The starting design was a nanobody of 116 residues, modelled against a DUF6593 domain-containing protein from Agaricomycetes.

Target sequence: MSGPYILLQFGSDPFDYKLEDLEGRPAFTMYVEGTPNVVMHIAREAEWRQQHTTIMGPDNSFLYFGPERMPGYMVYGNGAQQPMTSSLRKKDSSGSRFFTSQSGKELKWKITPQRMECSDGRTSVATWELSQPEDMFHARLTVKAAGMPIVTEVMTTLALNRMASELGWNLE

Starting nanobody: QLQLVESGGGLVQAGGSLRLSCTASGSAVAMGWFRQGPGKEREFVAVILVRSGNTYYVDSVKGRFTISRDNAKNTLYLQMNSLKSEDTAVYYCAATIVDPSLKAYWGKGTRVTVSS

Folding the sequences together gives this model.
Amino acid sequence: MSGPYILLQFGSDPFDYKLEDLEGRPAFTMYVEGTPNVVMHIAREAEWRQQHTTIMGPDNSFLYFGPERMPGYMVYGNGAQQPMTSSLRKKDSSGSRFFTSQSGKELKWKITPQRMECSDGRTSVATWELSQPEDMFHARLTVKAAGMPIVTEVMTTLALNRMASELGWNLE
Amino acid sequence: QLQLVESGGGLVQAGGSLRLSCTASGSAVAMGWFRQGPGKEREFVAVILVRSGNTYYVDSVKGRFTISRDNAKNTLYLQMNSLKSEDTAVYYCAATIVDPSLKAYWGKGTRVTVSS
Repeated sequence: MSGPYILLQFGSDPFDYKLEDLEGRPAFTMYVEGTPNVVMHIAREAEWRQQHTTIMGPDNSFLYFGPERMPGYMVYGNGAQQPMTSSLRKKDSSGSRFFTSQSGKELKWKITPQRMECSDGRTSVATWELSQPEDMFHARLTVKAAGMPIVTEVMTTLALNRMASELGWNLE
Repeated sequence: QLQLVESGGGLVQAGGSLRLSCTASGSAVAMGWFRQGPGKEREFVAVILVRSGNTYYVDSVKGRFTISRDNAKNTLYLQMNSLKSEDTAVYYCAATIVDPSLKAYWGKGTRVTVSS
């Protein structure tokens, strides 16, 4: 089980989509609920997790938006609340956004409209890429073996960064 | 090699209905429909995920088109209702197999013409 591990995103709705592996197993389900304030659920599917025993951490995470879908807070499983902005940190002139993993490691997302890459220092751990017009899927997530233990955090911060772009948050 | 053969295209009046079929020679993880209208690029229409049965559609066909699959016949369907002139296109069956390249396999297409 050395990777890379490929998940296909089906559905172009940034608030409601699923990812499947190449064997058709559902791996992640993302959806929103709640009024007046939106909560986005990131659910890791048990059947897929059973195939990848190096995965750590809880099987759910949550993005609790503020009023008008402004930044709010996020939670991994039943853990402590943390501000969404603490996982969208900008360190200097780079366009990258930084987060701290549950184990205390600092990772970053390098972001373009078509491609996002998560790295641990110089080592790429995951890449999200928009599909070509000829593809039946909307996007591809490629996770390296090094990224699999924290794949739920990778998915959660990916979703957060995509929402920041989609909703046009004015981040400093 | 996965082979895909479409059928069911034809001429239909606006507001009418048509059902496209696609028979596959093997298995896939996702099967779907694309279309290419006159002077346009090929565009995604709908996909069905073989294992889960989940379906996804381009916005312009939601509520009018239904993708489905008959596992016993290894056949993909597209039920097209409330057809509009802008639905005129060559419709292609497509499939993605288990392959790190994620290469899609294509049928030859079936023509749908919606007259006003």

Numbering runs sequentially along each chain, not by an antibody scheme. All structures and binding effects were computed and scored by a model rather than measured.

The nanobody sat across strands and loops of the target. Its V47, L49 and Y56 gathered around target F10, while its L102 lay against target L8, F137 and R140. Binder F34 and W106 met the target loop around E134, and binder R51 formed a salt bridge with target E47, despite lying near the target's positive R25.

## Mutant 1: R51S+A95W

R51S+A95W was strongly disfavored by the calculation, so the starting design remained the baseline. Serine touched target G24 but gave up the contact with R25 and the salt bridge to E47. Tryptophan, like alanine, only grazed target M136. Either the lost charge pair or the added bulk could have been responsible.

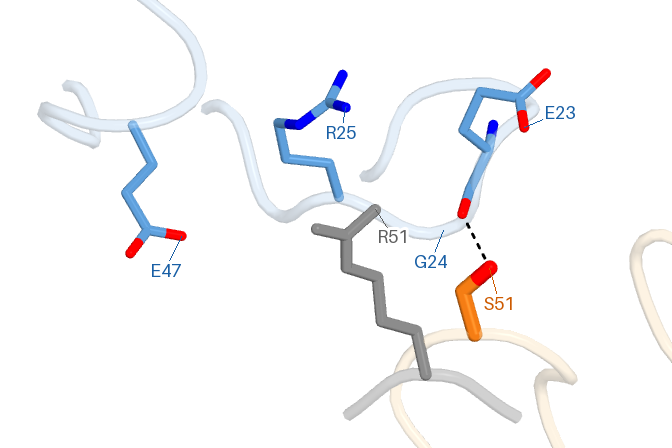
R51S is shown with target G24, R25 and E47, with the old side chain gray, the new one orange and target residues blue. Here and below, any dashes link polar atoms that lie close in one sampled model; a bond that most other predictions lack is treated as absent in the text.

## Mutant 2: V98P

V98P was predicted to bind better and became the baseline. Proline skimmed target L22 just as valine had, but binder P100 now settled against L22, while binder W106 left target E134. Proline restricts the backbone, so the benefit may have come from the loop's shape.

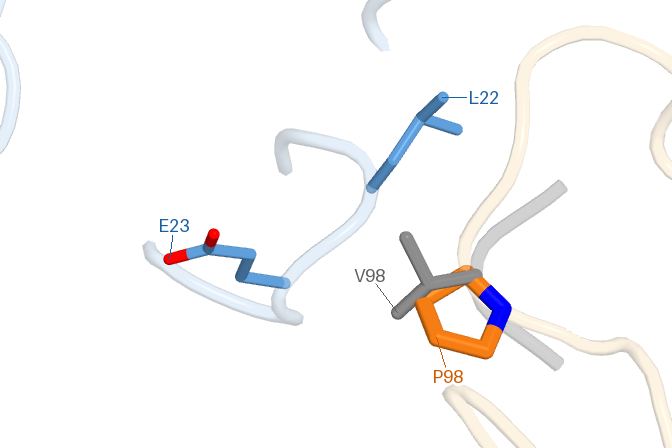
V98P is shown beside target L22 and E23.

## Mutant 3: Y56T

Y56T was inferior by the score. Tyrosine had covered target F10 and G11, whereas threonine made no lasting contact, and binder P100 came off target L22. The short side chain probably could not replace the ring's reach.

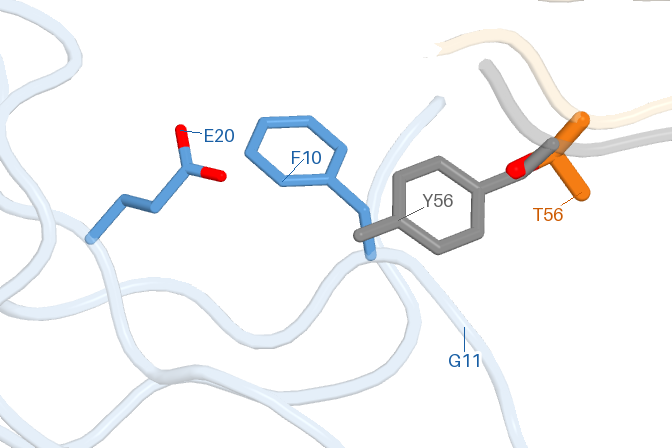
Y56T appears with target F10, G11 and E20.

## Mutant 4: L49I+S52P

L49I+S52P was predicted to destabilize the complex greatly. Isoleucine kept target F10 but lost E20, which position 52 still only brushed. Binder R51 lost its salt bridge, and P100 its hold on target L22. Proline may have distorted the loop carrying R51, though neither mutation was tested alone.

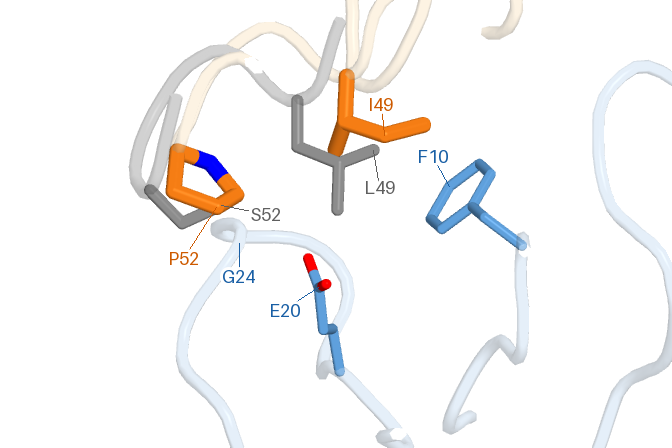
L49I+S52P is drawn with target F10, E20 and G24.

## Mutant 5: V29M+V47T

V29M+V47T was predicted to be neutral and was not kept. Methionine extended from target L22 to L8 and F10, while threonine retained target M136 but lost F10. Binder W106 regained target E134. Gains and losses in packing may have cancelled.

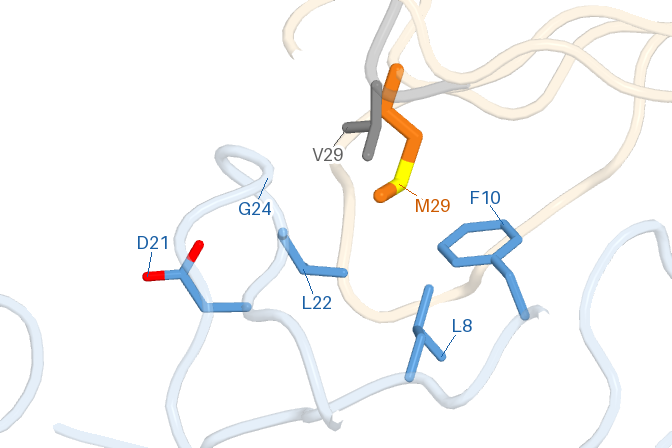
V29M is shown among target L8, F10 and L22.

## Mutant 6: N54S

N54S left the score essentially unchanged, and the baseline stood. Asparagine had only glancing contact with target K18 and E20, and serine had no persistent partner. Apparently there was little to lose in this background.

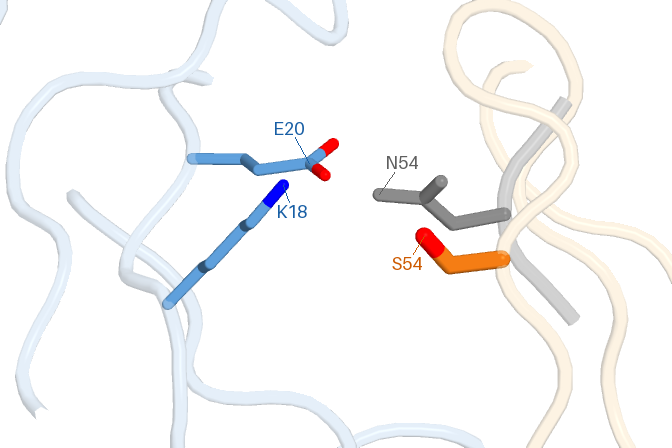
N54S appears beside target K18 and E20.

## Mutant 7: A94F

A94F was predicted to be severely deleterious. Alanine had rested against target M136, and the mutant could not be placed reliably, so its contacts offered no explanation. Plausibly, the space was too tight for a ring.

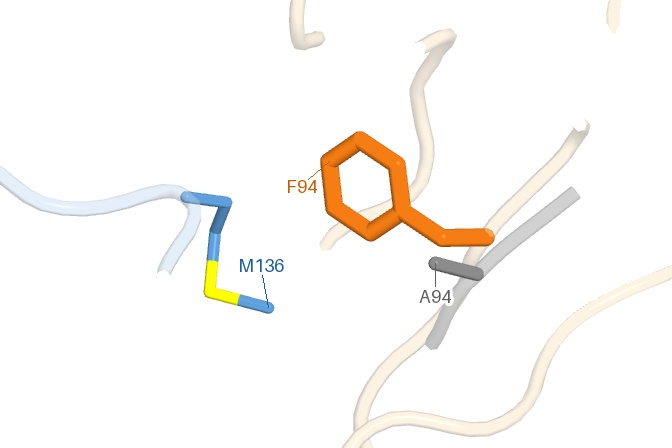
A94F is drawn with target M136.

## Mutant 8: S52T+A95L

The calculation neither favored nor disfavored S52T+A95L, which was set aside. Threonine added faint contacts with target G24 and P26 to the one with E20, and leucine remained at the fringe of target M136. Neither built substantial new packing.

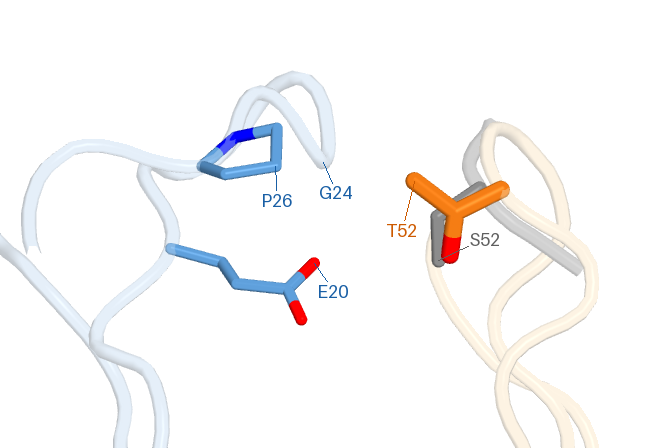
S52T is shown near target E20, G24 and P26.

## Mutant 9: V47L+P98V

V47L+P98V was predicted to bind worse. Leucine met target F10 and M136 as valine had, and position 98 still grazed target L22, but binder P100 lost its contact there. Undoing the beneficial proline was the likelier cause, although leucine could have contributed.

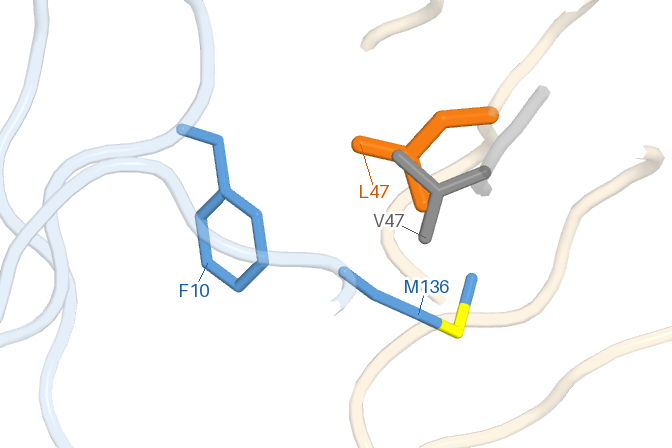
V47L appears with target F10 and M136.

## Mutant 10: R51D+T96I

The calculation disfavored R51D+T96I. Aspartate kept target G24 but lost R25 and the salt bridge to E47, whose negative charge it shared. Binder P100 also left target L22. These losses apparently outweighed isoleucine's closer contact with target M136 and a new hydrogen bond from binder N54 to target E20.

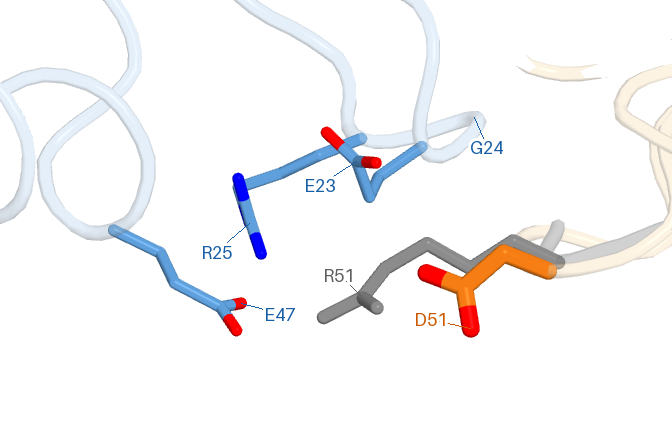
R51D is drawn with target G24, R25 and E47.

## Mutant 11: A30F

A30F was predicted to stabilize the complex and joined V98P in the baseline. Alanine had reached only target F10, whereas phenylalanine also met L8, M136 and F137, probably filling space over this hydrophobic patch. Binder F44 gained target M136, and Y56 formed a hydrogen bond to target E20. The mutant came out ahead despite lost contacts at target G11, L22 and G24.

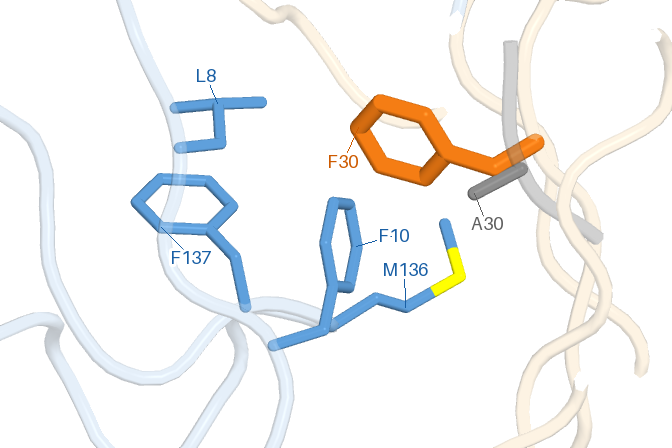
A30F is shown among target L8, F10, M136 and F137.

## Mutant 12: V29I+L49G

V29I+L49G was superior by the score, and both mutations were carried forward. Isoleucine firmed up a marginal contact with target L22, while glycine gave up target F10 and scarcely reached E20. Binder F30 traded target M136 and F137 for E20, S52 gained a hydrogen bond to E20, and R51 regained target G24. Binder L102 lost target R140. Removing L49's side chain may have made room for its neighbors, but the two mutations' effects could not be separated.

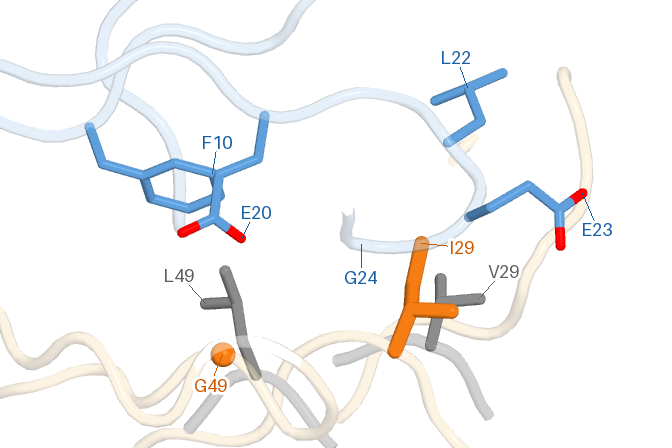
V29I+L49G appears with target F10, E20 and L22.

## Mutant 13: G32L

G32L was predicted to bind far worse. Leucine pressed against target M136, which glycine had hardly reached, and binder T96 gained contact there too. However, binder V47 lost M136 and F34 lost target E134, suggesting that the added bulk disrupted an existing fit.

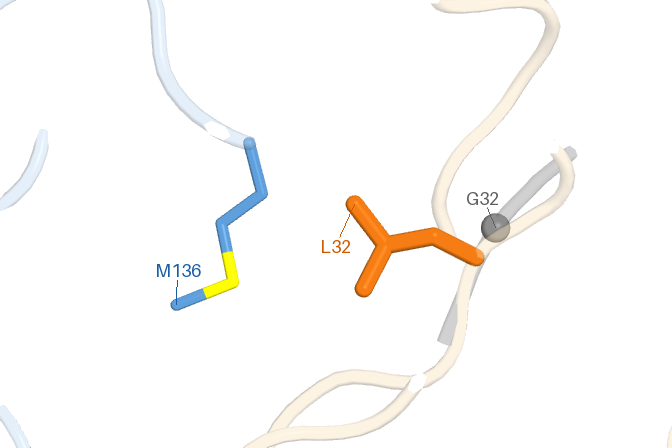
G32L is drawn beside target M136.

## Mutant 14: R51Y+N54H

R51Y+N54H was predicted to be deleterious. Histidine preserved the hydrogen bond to target E20 and added packing against K18 and P26. Tyrosine merely brushed target E23 and G24, losing R25 and the salt bridge to E47. The missing arginine again seemed the likelier cause.

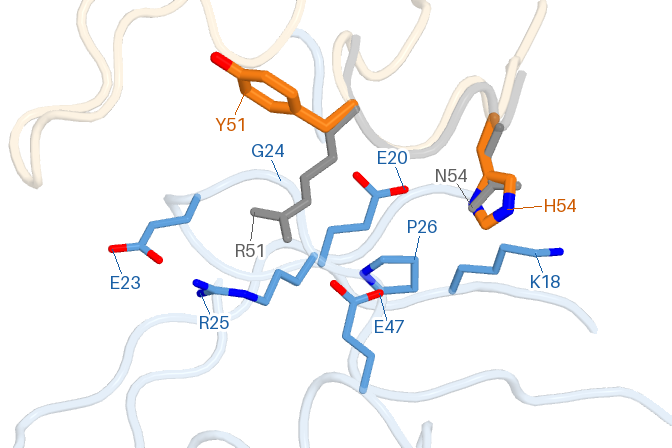
R51Y+N54H is shown with target K18, E20, R25, P26 and E47.

## Mutant 15: T96M+L102V

T96M+L102V was favored by the calculation and became the baseline. Threonine had skimmed target M136, whereas methionine lay across L8, M136 and F137. Valine retained target F137 but released L8 and L22, and binder A104 gained target M136. The long, flexible methionine probably suited this nonpolar patch, perhaps helped by the smaller valine.

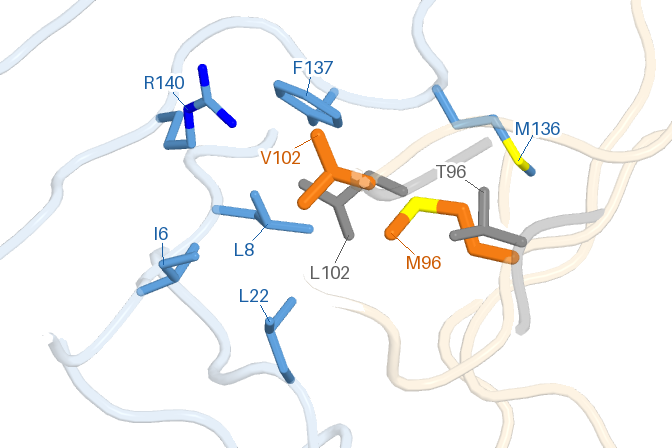
T96M+L102V appears among target L8, L22, M136 and F137.

## Mutant 16: K103E+A104K

K103E+A104K was predicted to bind about as well as the baseline and was not adopted. Position 103 stayed clear of the target. The new lysine kept target M136, lay along E134 and D135, hydrogen bonded to the E134 backbone and formed a salt bridge with D135. Binder R42 also paired with target E134. The contacts did not explain the tie, though the cost of pulling charges out of water can offset such pairs.

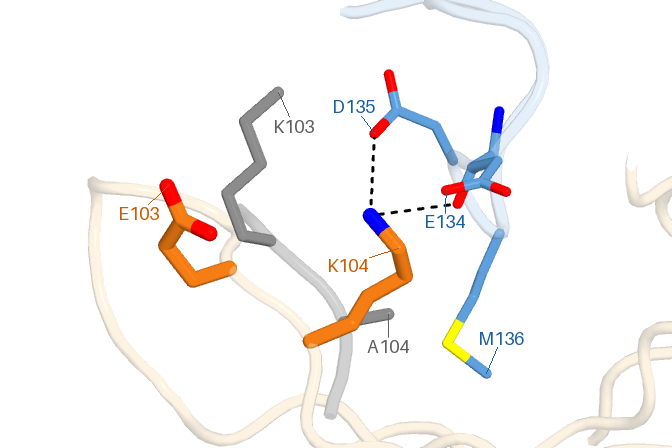
K103E+A104K is drawn with target E134, D135 and M136.

## Mutant 17: F30I

F30I was level with the baseline by the score, so phenylalanine stayed. Isoleucine held target F10 and exchanged E20 for M136. Binder R42 gained a salt bridge to target E134, while V47 lost target F10 and N54 lost its hydrogen bond to target E20. Hydrophobic bulk seemed to matter more here than aromaticity.

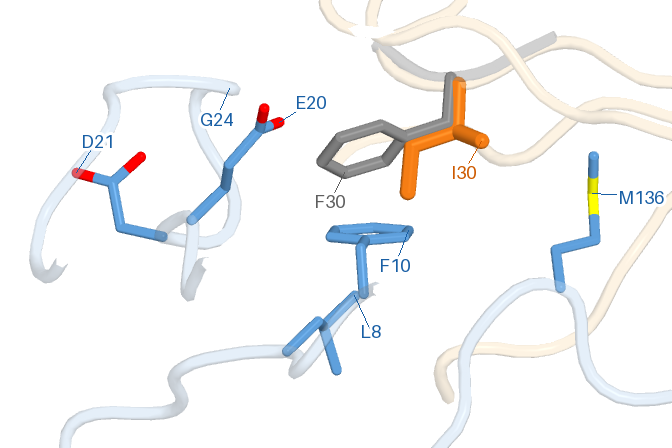
F30I is shown near target F10, E20 and M136.

## The final design

The top-ranked variant carried V29I+A30F+L49G+T96M+V98P+L102V. It was predicted to bind far better than the start, with a confidently modelled interface.

Final nanobody: QLQLVESGGGLVQAGGSLRLSCTASGSAIFMGWFRQGPGKEREFVAVIGVRSGNTYYVDSVKGRFTISRDNAKNTLYLQMNSLKSEDTAVYYCAAMIPDPSVKAYWGKGTRVTVSS

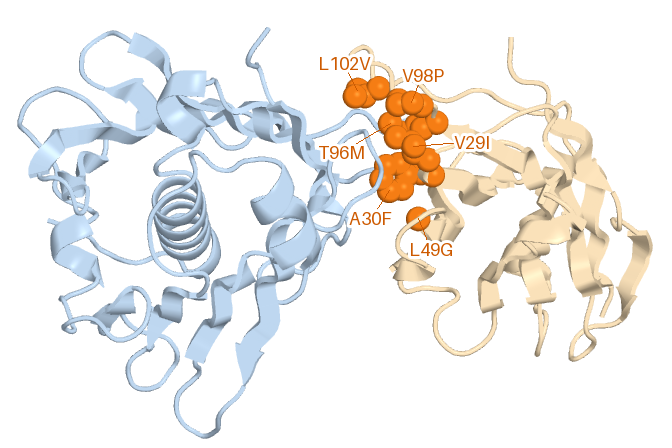
The whole final complex is shown with the target pale blue, the binder pale orange and side chains that differ from the start as orange spheres.

The predictions favored hydrophobic cover over target L8, F10, L22, M136 and F137. On the binder, that meant phenylalanine or isoleucine at 30 and tyrosine at 56, both against target F10, with proline at 98 probably shaping its loop. Binder I29 covered target L22, and M96 spanned target L8, M136 and F137. Each arrived alongside a smaller residue, G49 and V102 respectively, so the credit was shared.

Among polar contacts, the predictions favored keeping binder R51 opposite target E47, since every mutant replacing it fared worse, although each carried a second mutation. Binder S52, N54 and Y56 supplied hydrogen bonds to target E20, while extra salt bridges to target E134 and D135 brought no predicted gain. The calculations argued against shortening binder Y56, possibly against proline at 52, and most clearly against bulk at 32 and 94, where small residues appeared to leave room for target M136.